Substitutions in a minibinder against a bacterial DCC thiol-disulfide oxidoreductase

The target was a bacterial thiol-disulfide oxidoreductase of the DCC family, or possibly one domain of it. Its binding site was formed mainly by helices, with contributions from neighboring loops and strand residues.

Target sequence: MTYFFIYDGKCNLCVSVVQLLETFDKGDIFRYIPMQDEDSLSRLGVTPKDCEQGMILIDADRPERRWQGSDAAEELGNLLPGGSLFVSAYRALPGMKWTGDRVYEQIRDNRYQLFGQRTDIYHSTYPGDCETCNYPT

The starting design was a 78-residue minibinder with three helices: QSFLEFQSELIKRLKNSGNPDAKRFVEKVEAIVAAIVEKAEEEEEEEEEEEEGESRELVILAAAAFAFQTLVSYAMPN

The predicted pose of the binder on its target:
């Protein structure tokens, strides 16, 4: 079972998270697509504007299942070994997800700090591509 | 446990990023988690929940997921 993780390939902190995932997962669950790879994104029905709303996670086996922003962060935790127990508890307690979503919105809406930028795009050693996907936008 | 190890390493990277705002953010998340756990422990003031131990364990698991989600979201702003 594979998921595509779409990230900003010019964002140093974003690349650090991707590299950390590569170390833990080693390409088993996740394959990585920089948001700058517009050809791969168009095959998944993802526009550059979509990427402005946060990181995107797509189920490669059922690409209509996709998450963005805080929902993508939750699903990432759900997919890591052992994480489903923690995420299930988070979703079960009243107010926890609502609070987490509000915190995410504050982070997204108040992006006054840019983490350093790369001059080139980071390309993962576990790239994602779905040549047979032709999902409409 | 890959979830907890990943979270621990992410916390470390944010604190050591050289960005004081990132360090302050991680510290705020840790304080929120501590407050959530402390409230769950205060339930003994009424032990409403007996198997409270279960309830408390559920809250602790949820707080870890809250920390995970907020730290990843902070690290991956687009």
């Amino acid at each position: 079972m594979t998921y595509f993780f779409i990230y900003d390939g010019k964002c140093n902190l974003c690349v650090s998270v991707v590299q950390l995932l590569e170390t833990f997962d080693k390409g088993d669950i996740f394959r990585y697509i920089p948001m700058q790879d517009e050809d791969s994104l168009s095959r998944l029905g993802v526009t550059p504007k979509d990427c402005e709303q946060g990181m995107i996670l797509i189920d490669a086996d059922r690409p209509e299942r996709r998450w963005q922003g805080s929902d993508a962060a939750e699903e990432l935790g759900n997919l890591l070994p052992g994480g489903s127990l923690f995420v299930s508890a988070y979703r079960a307690l009243p107010g926890m997800k609502w609070t987490g979503d509000r915190v995410y919105e504050q982070i997204r809406d108040n992006r006054y700090q840019l983490f350093g930028q790369r001059t080139d795009i980071y390309h993962s050693t576990y790239p994602g591509d779905c040549e047979t996907c032709n999902y409409p936008t | 446990q890959s979830f907890l190890e990943f979270q621990s390493e992410l916390i470390k990277r944010l604190k050591n990023s050289g960005n004081p705002d990132a360090k302050r953010f991680v510290e705020k998340v840790e304080a929120i988690v501590a407050a959530i756990v402390e409230k769950a422990e205060e339930e003994e003031e009424e032990e409403e929940e007996e198997e409270e131990g279960e309830s408390r364990e559920l809250v602790i698991l949820a707080a870890a997921a809250f920390a995970f989600q907020t730290l990843v979201s902070y690290a991956m702003p687009n």

All structures and binding changes reported here were predicted by computation, and none was measured. Each mutant was made from, and compared with, the best design so far, called the incumbent. Substitutions always refer to the binder.

At the start, binder helix 1 lay against target L13, L20, L21, F24 and the loop around P81. Binder helix 3 ran from target F86, Y90 and L93 toward F5, Y7 and M55, while helix 2 touched target I107.

R13E rendered the binder less potent at binding the target in the prediction. In helix 1, binder R13 had hydrogen-bonded to the backbone of target S16 and rested against L20. Glutamate is shorter, oppositely charged and unable to donate that bond, which may explain the loss, although the mutant could not be placed reliably on the target.

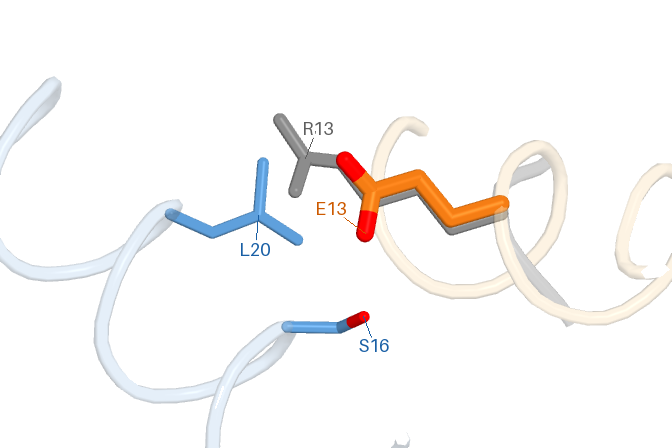
Close-up of R13E near target S16 and L20, with the old side chain in gray, the new one in orange and target residues in blue. Dashes in these pictures mark polar contacts in a single prediction; a bond that most other predictions lack is treated as absent in the text.

Weaker binding was computed for D21N. Binder D21, in helix 2, had only grazed target Q113, whereas the neutral asparagine lay against L114. Elsewhere, binder L10 gained contact with target V17 and L20, T70 lost target V103, and M76 exchanged target F5 and C14 for G54. These mixed shifts did not clearly explain the result.

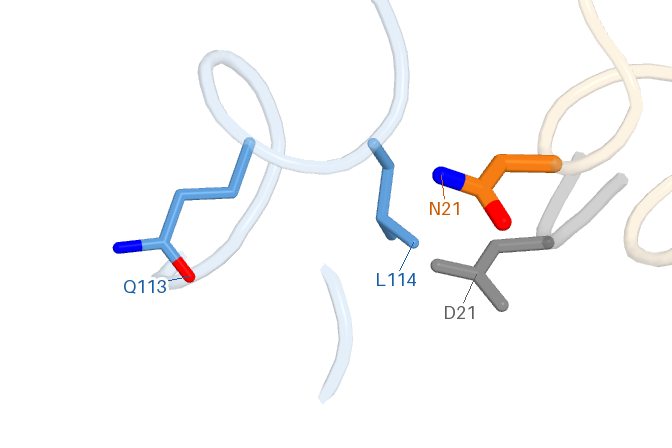
Close-up of D21N with target Q113 and L114.

The F6Y+F25R+A64E+F68R change was predicted to hurt binding severely, and it left the binding mode uncertain. All four positions had faced nonpolar target residues: binder F6 met L20, L21, F24 and L80, binder F25 met I107, binder A64 met F86, and binder F68 met L76, G77 and L80. Burying a hydroxyl group and several charges there would be costly, but no single substitution could be blamed.

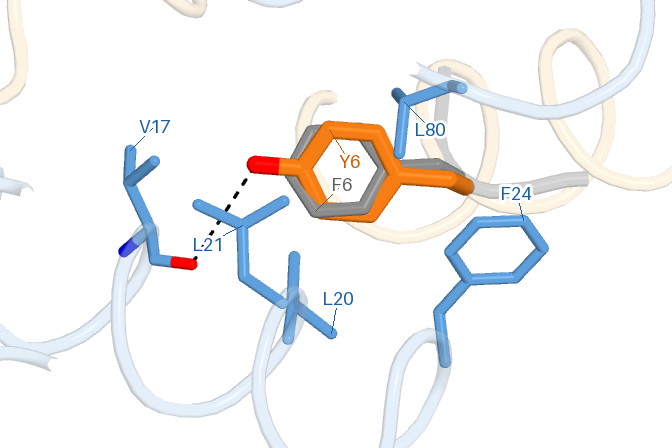
Close-up of F6Y with target V17, L20, L21, F24 and L80.

Adding F3W to the binder was expected to make binding weaker. Near the start of helix 1, binder F3 had nestled against target G77, G83 and F86 and formed a backbone hydrogen bond with P81. Glycines let a ring approach the main chain closely, and the larger indole may not have fitted that space. No dependable complex was available to check this.

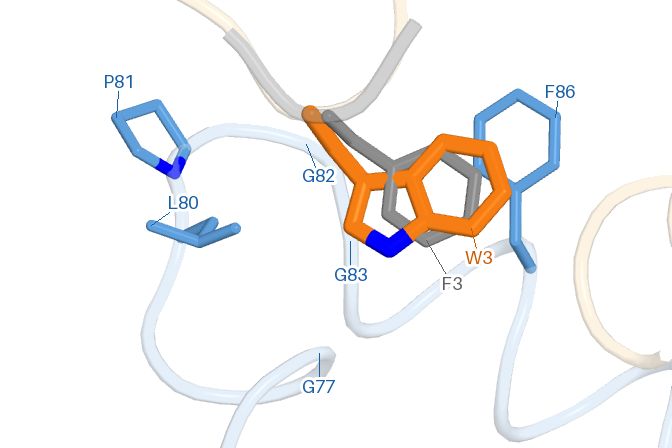
Close-up of F3W with target G77, P81, G83 and F86.

After A65V, the binder likely bound far more loosely, and its position on the target was unresolved. Binder A65 had pointed from helix 3 at target F86 and Y90. So large a loss from two added methyl groups suggested that the helix passed too close to these rings to admit a branched side chain.

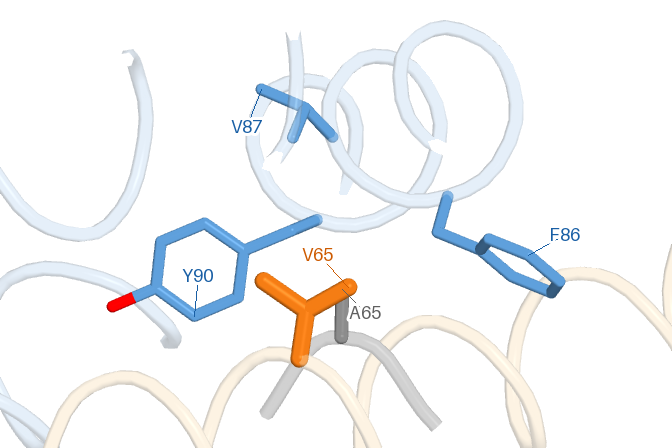
Close-up of A65V with target F86, V87 and Y90.

The substitution set F6A+E9D+A63L+M76Q was predicted to underperform the incumbent by a wide margin, with no trustworthy docked structure. F6A removed the ring that had met target L20, L21, F24 and L80, and E9D shortened a neighbor of target L20. A63L added bulk where the binder had just brushed target M96. M76Q put a polar amide into the largely hydrophobic pocket of target F5, Y7, C14, V17 and M55. Losses at binder positions 6 and 76 were plausible causes, though neither was isolated.

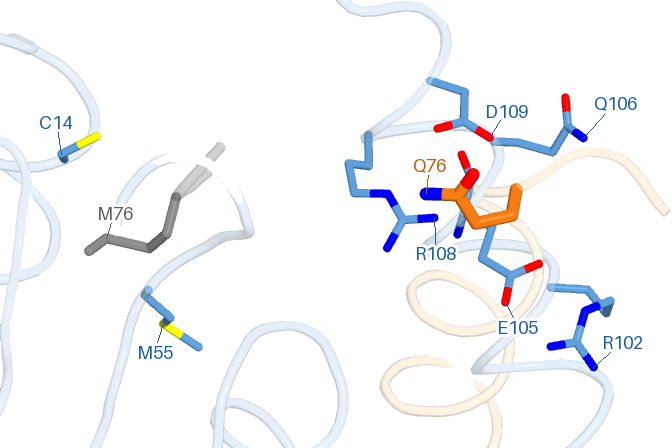
Close-up of M76Q, with the mutant laid onto the earlier design's pose, showing target C14, M55, E105 and R108.

E5L made the binder a less potent partner for the target in the model. Binder E5, in helix 1, had leaned on target F24. Leucine would seem a reasonable neighbor for an aromatic ring, yet the mutant had no well-defined placement, and the contacts offered no explanation.

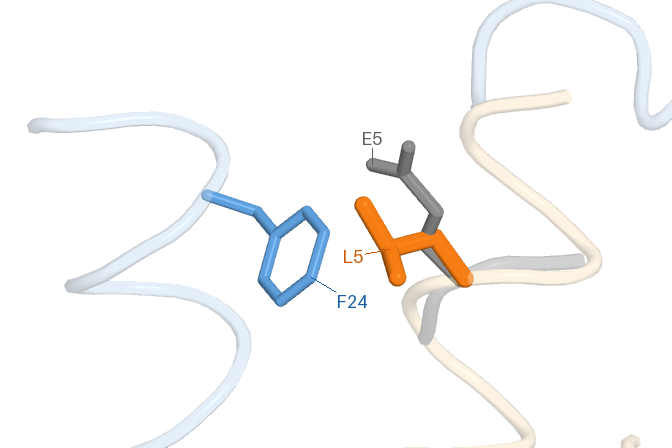
Close-up of E5L with target F24.

For R13N+F25Y+F68D+Y74A, the computation gave weaker binding and no reliable arrangement of the two chains. R13N shortened the side chain that had reached the target S16 backbone, and F25Y added a hydroxyl near target I107. F68D brought a charge to target L76 and L80, while Y74A removed a ring from target I107 and F115. Any of these could have contributed.

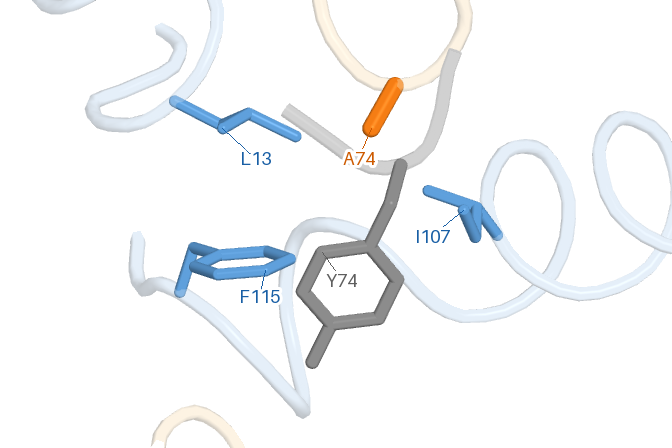
Close-up of Y74A with target L13, I107 and F115.

The F3T+A62Y+S73N+Y74W change greatly hurt predicted binding. Threonine offered less surface than binder F3 to target G77, G83 and F86, and tyrosine needed much more room than binder A62 beside target A89 and L93. S73N enlarged a neighbor of target Y104, and Y74W enlarged the ring against target I107 and F115. Crowding and lost packing were both possible, but the complex was too uncertain to distinguish them.

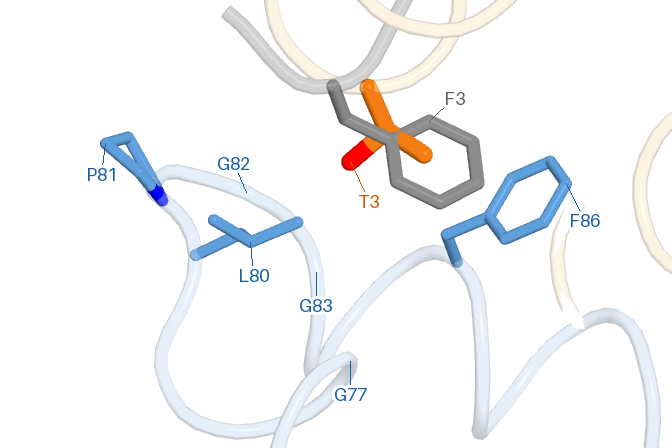
Close-up of F3T with target G77, P81, G83 and F86.

Adding T70L was expected to make binding much tighter. In helix 3, binder T70 had touched target V103, and leucine extended the contact to Y104. A longer, wholly nonpolar side chain probably suited this surface better, and leucine also favors helices more than threonine does. Binder A62 gained target M96, A65 gained target V87, and R13 formed a further hydrogen bond to target S16. Binder F66 lost target V103, and N78 lost its backbone bond to target R111. This mutant became the incumbent.

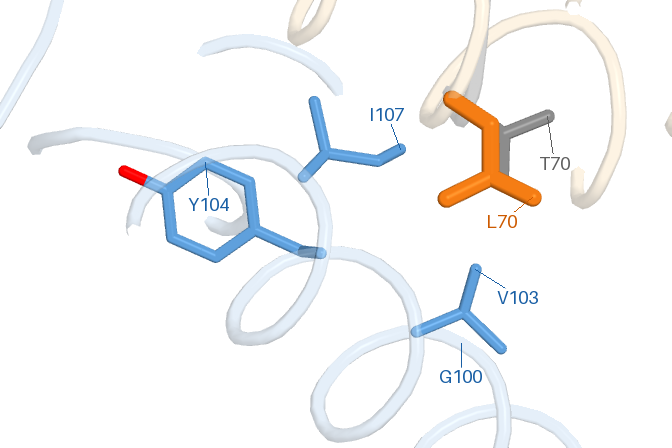
Close-up of T70L with target G100, V103, Y104 and I107.

After Q69T, the binder likely bound much more loosely. In the incumbent, binder Q69 had reached from helix 3 to lie against target S70 and hydrogen-bond to Y90 and the backbone of G100. Threonine made only glancing contact with target S70, A73, E74 and Y90, and was probably too short to bridge the site. Binder N78 regained its bond to target R111, while R13 lost its added bond to target S16.

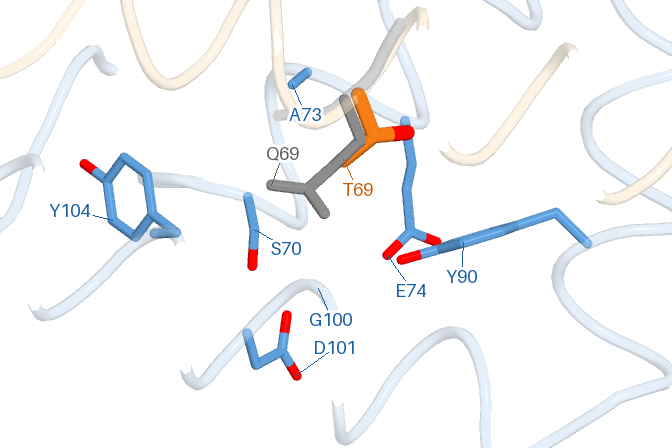
Close-up of Q69T with target S70, A73, E74, Y90 and G100.

Compared with the incumbent, R13P+L58E+A65S+L70F performed far worse in the prediction and could not be docked convincingly. Proline removed the side chain bonding to target S16 and may have distorted helix 1. L58E placed a charge by target A89 and L93, and A65S placed a hydroxyl by target F86, V87 and Y90. L70F set a bulkier, rigid ring against target V103 and Y104. Their separate effects were unknown.

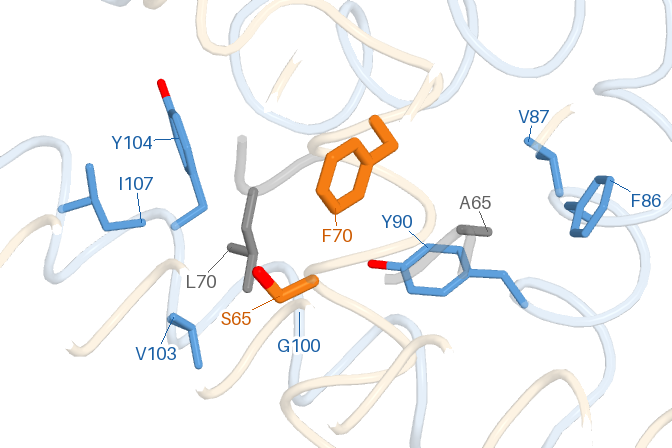
Close-up of L70F and A65S, with the mutant laid onto the earlier design's pose, showing target F86, Y90, V103 and Y104.

R13L+S73Y+M76W+N78Y rendered the modelled binder far less potent. Binder L13 still touched target S16 but made no hydrogen bonds and no longer met L20. Binder Y73 and Y78 kept their predecessors' partners, target Y104 and E52 respectively. Binder W76 stayed in the methionine's pocket, gaining target I6 and losing V17. Meanwhile, binder Q69 lost target S70 and its bond to G100, and A65 lost target V87, suggesting that the added bulk had shifted helix 3.

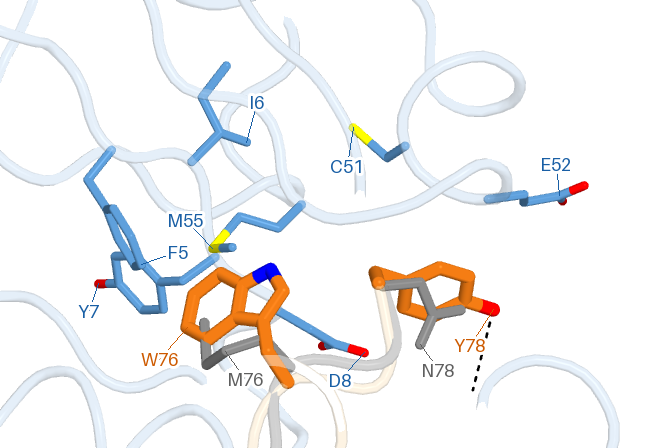
Close-up of M76W and N78Y with target F5, I6, Y7, E52 and M55.

Tighter binding was computed for D21N+F66L+S73N+P77H. Binder P77 had sat against target C11, C14 and R111, whereas histidine hydrogen-bonded to Y104 and R111 and also met I107 and R108. Binder N73 kept the serine's contact with target Y104 and added a bond to the G69 backbone. Binder L66 retained target Y90 and M96 but gave up T99 and G100, and N21 had no persistent partner. Elsewhere, binder Q69 gained target A73, while A22 lost target F115, A65 lost target V87, and R13 lost its added bond to target S16.

The new hydrogen bonds at the end of helix 3 were a plausible source of the gain, but no substitution could be credited individually. D21N had been unfavorable alone in the starting design, and S73N had appeared in a losing set. All four were carried forward with T70L as the new incumbent.

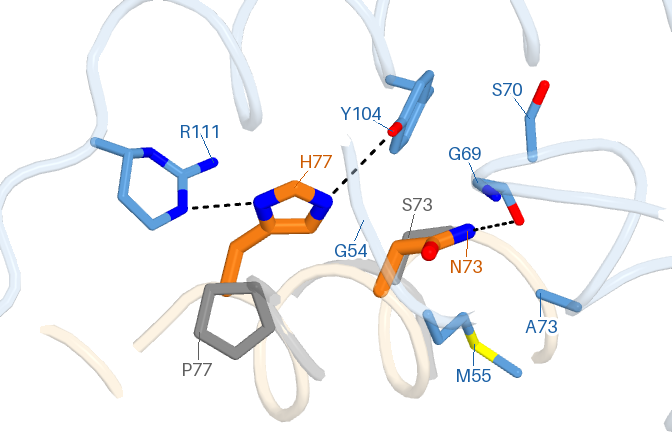
Close-up of P77H and S73N with target G69, Y104 and R111.

The Q1F+F25Y+L58I+L66V change was predicted to hurt binding substantially. Binder F1, like the glutamine before it, only skimmed the target, and Y25 remained on target I107. Binder I58 kept target L93 but lost A89, while V66 kept target Y90 and M96. Binder S2 and R13 lost their bonds to the backbones of target P81 and S16, although Q69 gained bonds to those of target S70 and E74. Two β-branched residues may have strained helix 3, but the contacts did not single out a cause.

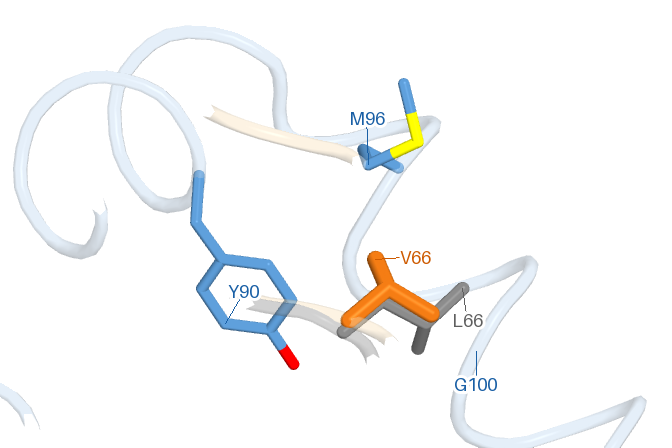
Close-up of L66V with target Y90, M96 and G100.

Adding L14I+A62P+F68L+Q69F was expected to weaken binding sharply, and no credible complex emerged. L14I reshaped a contact with target L13, and F68L reduced the side chain covering target L76, G77 and L80. A62P put a helix-breaking residue opposite target A89, L93 and M96, while Q69F removed the amide that had bonded to target G100. The last two were chemically the most drastic, though their shares could not be separated.

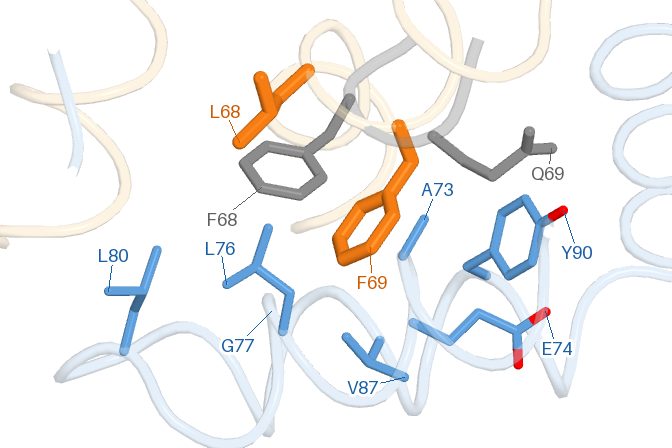
Close-up of Q69F and F68L with target A73, L76, G77, L80 and Y90.

After E5K+L10R+L58E+Q69D, the binder likely bound far more loosely, in an orientation that remained undetermined. E5K reversed the charge beside target F24. L10R introduced a charge near target V17 and L20, which the leucine had touched lightly, and L58E did so near target A89 and L93. Aspartate at binder position 69 lacked both the reach and the hydrogen-bond donor of glutamine. Charge on nonpolar surfaces was a reasonable, unproven explanation.

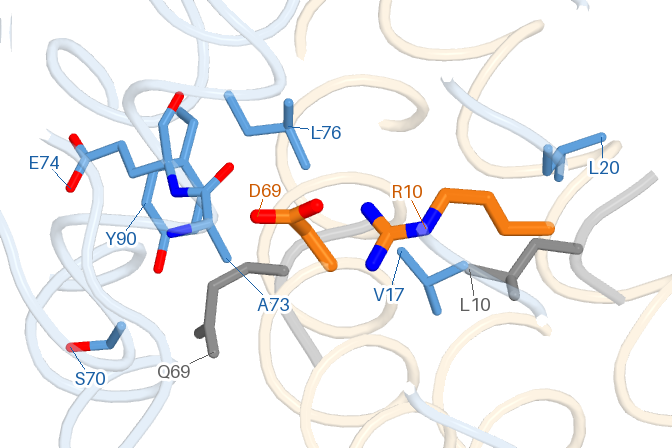
Close-up of Q69D and L10R, with the mutant laid onto the earlier design's pose, showing target V17, L20, S70 and A73.

Set against the incumbent, M76F underperformed in predicted binding. The phenylalanine met the same target residues as the methionine: F5, Y7, C14, V17 and M55. However, binder H77 lost its packing against target R111 and S2 lost its bond to target P81, though Q69 regained a bond to target Y90. A rigid ring may have adapted to the pocket less well than flexible methionine, consistent with the earlier tryptophan-containing mutant.

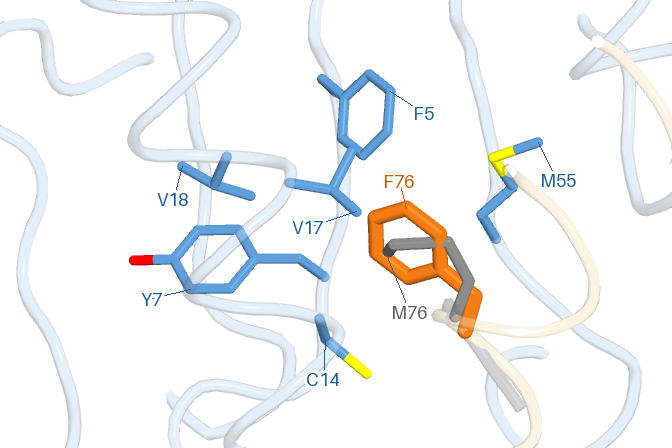
Close-up of M76F with target F5, Y7, C14, V17 and M55.

F3I+R13G+L58Q+N73Q rendered the binder much less potent in the prediction. Binder I3 preserved the phenylalanine's contacts and added target L80, but G13 made no lasting contact and Q58 hardly reached target A89 and L93. Binder Q73 spread onto target S70 and A73 while losing the bond to the G69 backbone. Binder Q69 also lost target S70 and its bond to G100, and S2 lost its bond to target P81. The loss of hydrogen bonds and of the leucine's packing probably outweighed the added contacts.

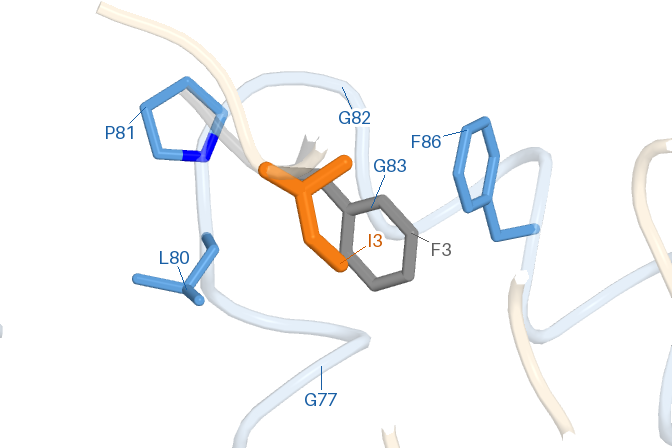
Close-up of F3I with target G77, L80, P81, G83 and F86.

The best design overall carried D21N+F66L+T70L+S73N+P77H. It was predicted to bind far better than the starting design, with a confidently modelled interface.

Final sequence: QSFLEFQSELIKRLKNSGNPNAKRFVEKVEAIVAAIVEKAEEEEEEEEEEEEGESRELVILAAAALAFQLLVNYAMHN

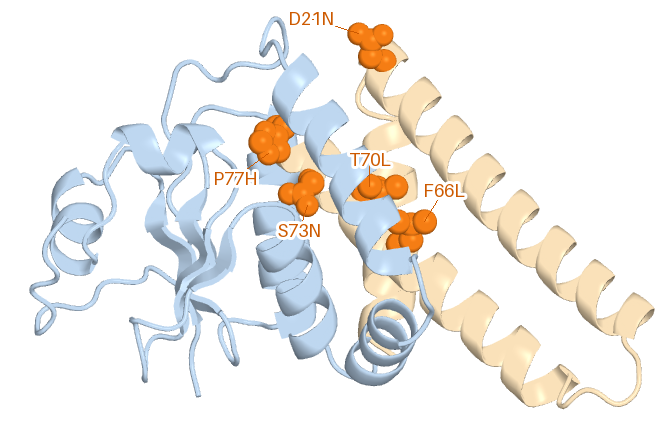
The whole final complex, with the target in pale blue, the binder in pale orange and the side chains that differ from the start as orange spheres.

For this target, the predictions favored a largely hydrophobic binder face with a few well-placed hydrogen bonds. Single substitutions supported leucine at binder position 70 by target V103, alanine at 65 against target F86 and Y90, flexible methionine at 76 in the target F5, Y7 and M55 pocket, and phenylalanine over tryptophan at 3. They also supported long hydrogen-bond donors, binder R13 and Q69, reaching the backbones of target S16 and G100, and, for unclear reasons, glutamate over leucine at binder position 5.

Evidence from combined substitutions was less direct. It favored keeping binder F6 and F68 on the patches around target L20 and L76, keeping binder L58 by target L93, and placing the polar binder N73 and H77 toward target G69, Y104 and R111. The predictions disfavored charges on the nonpolar patches, proline in the middle of the helices, added bulk at close-fitting positions, and side chains too short to reach the target backbone.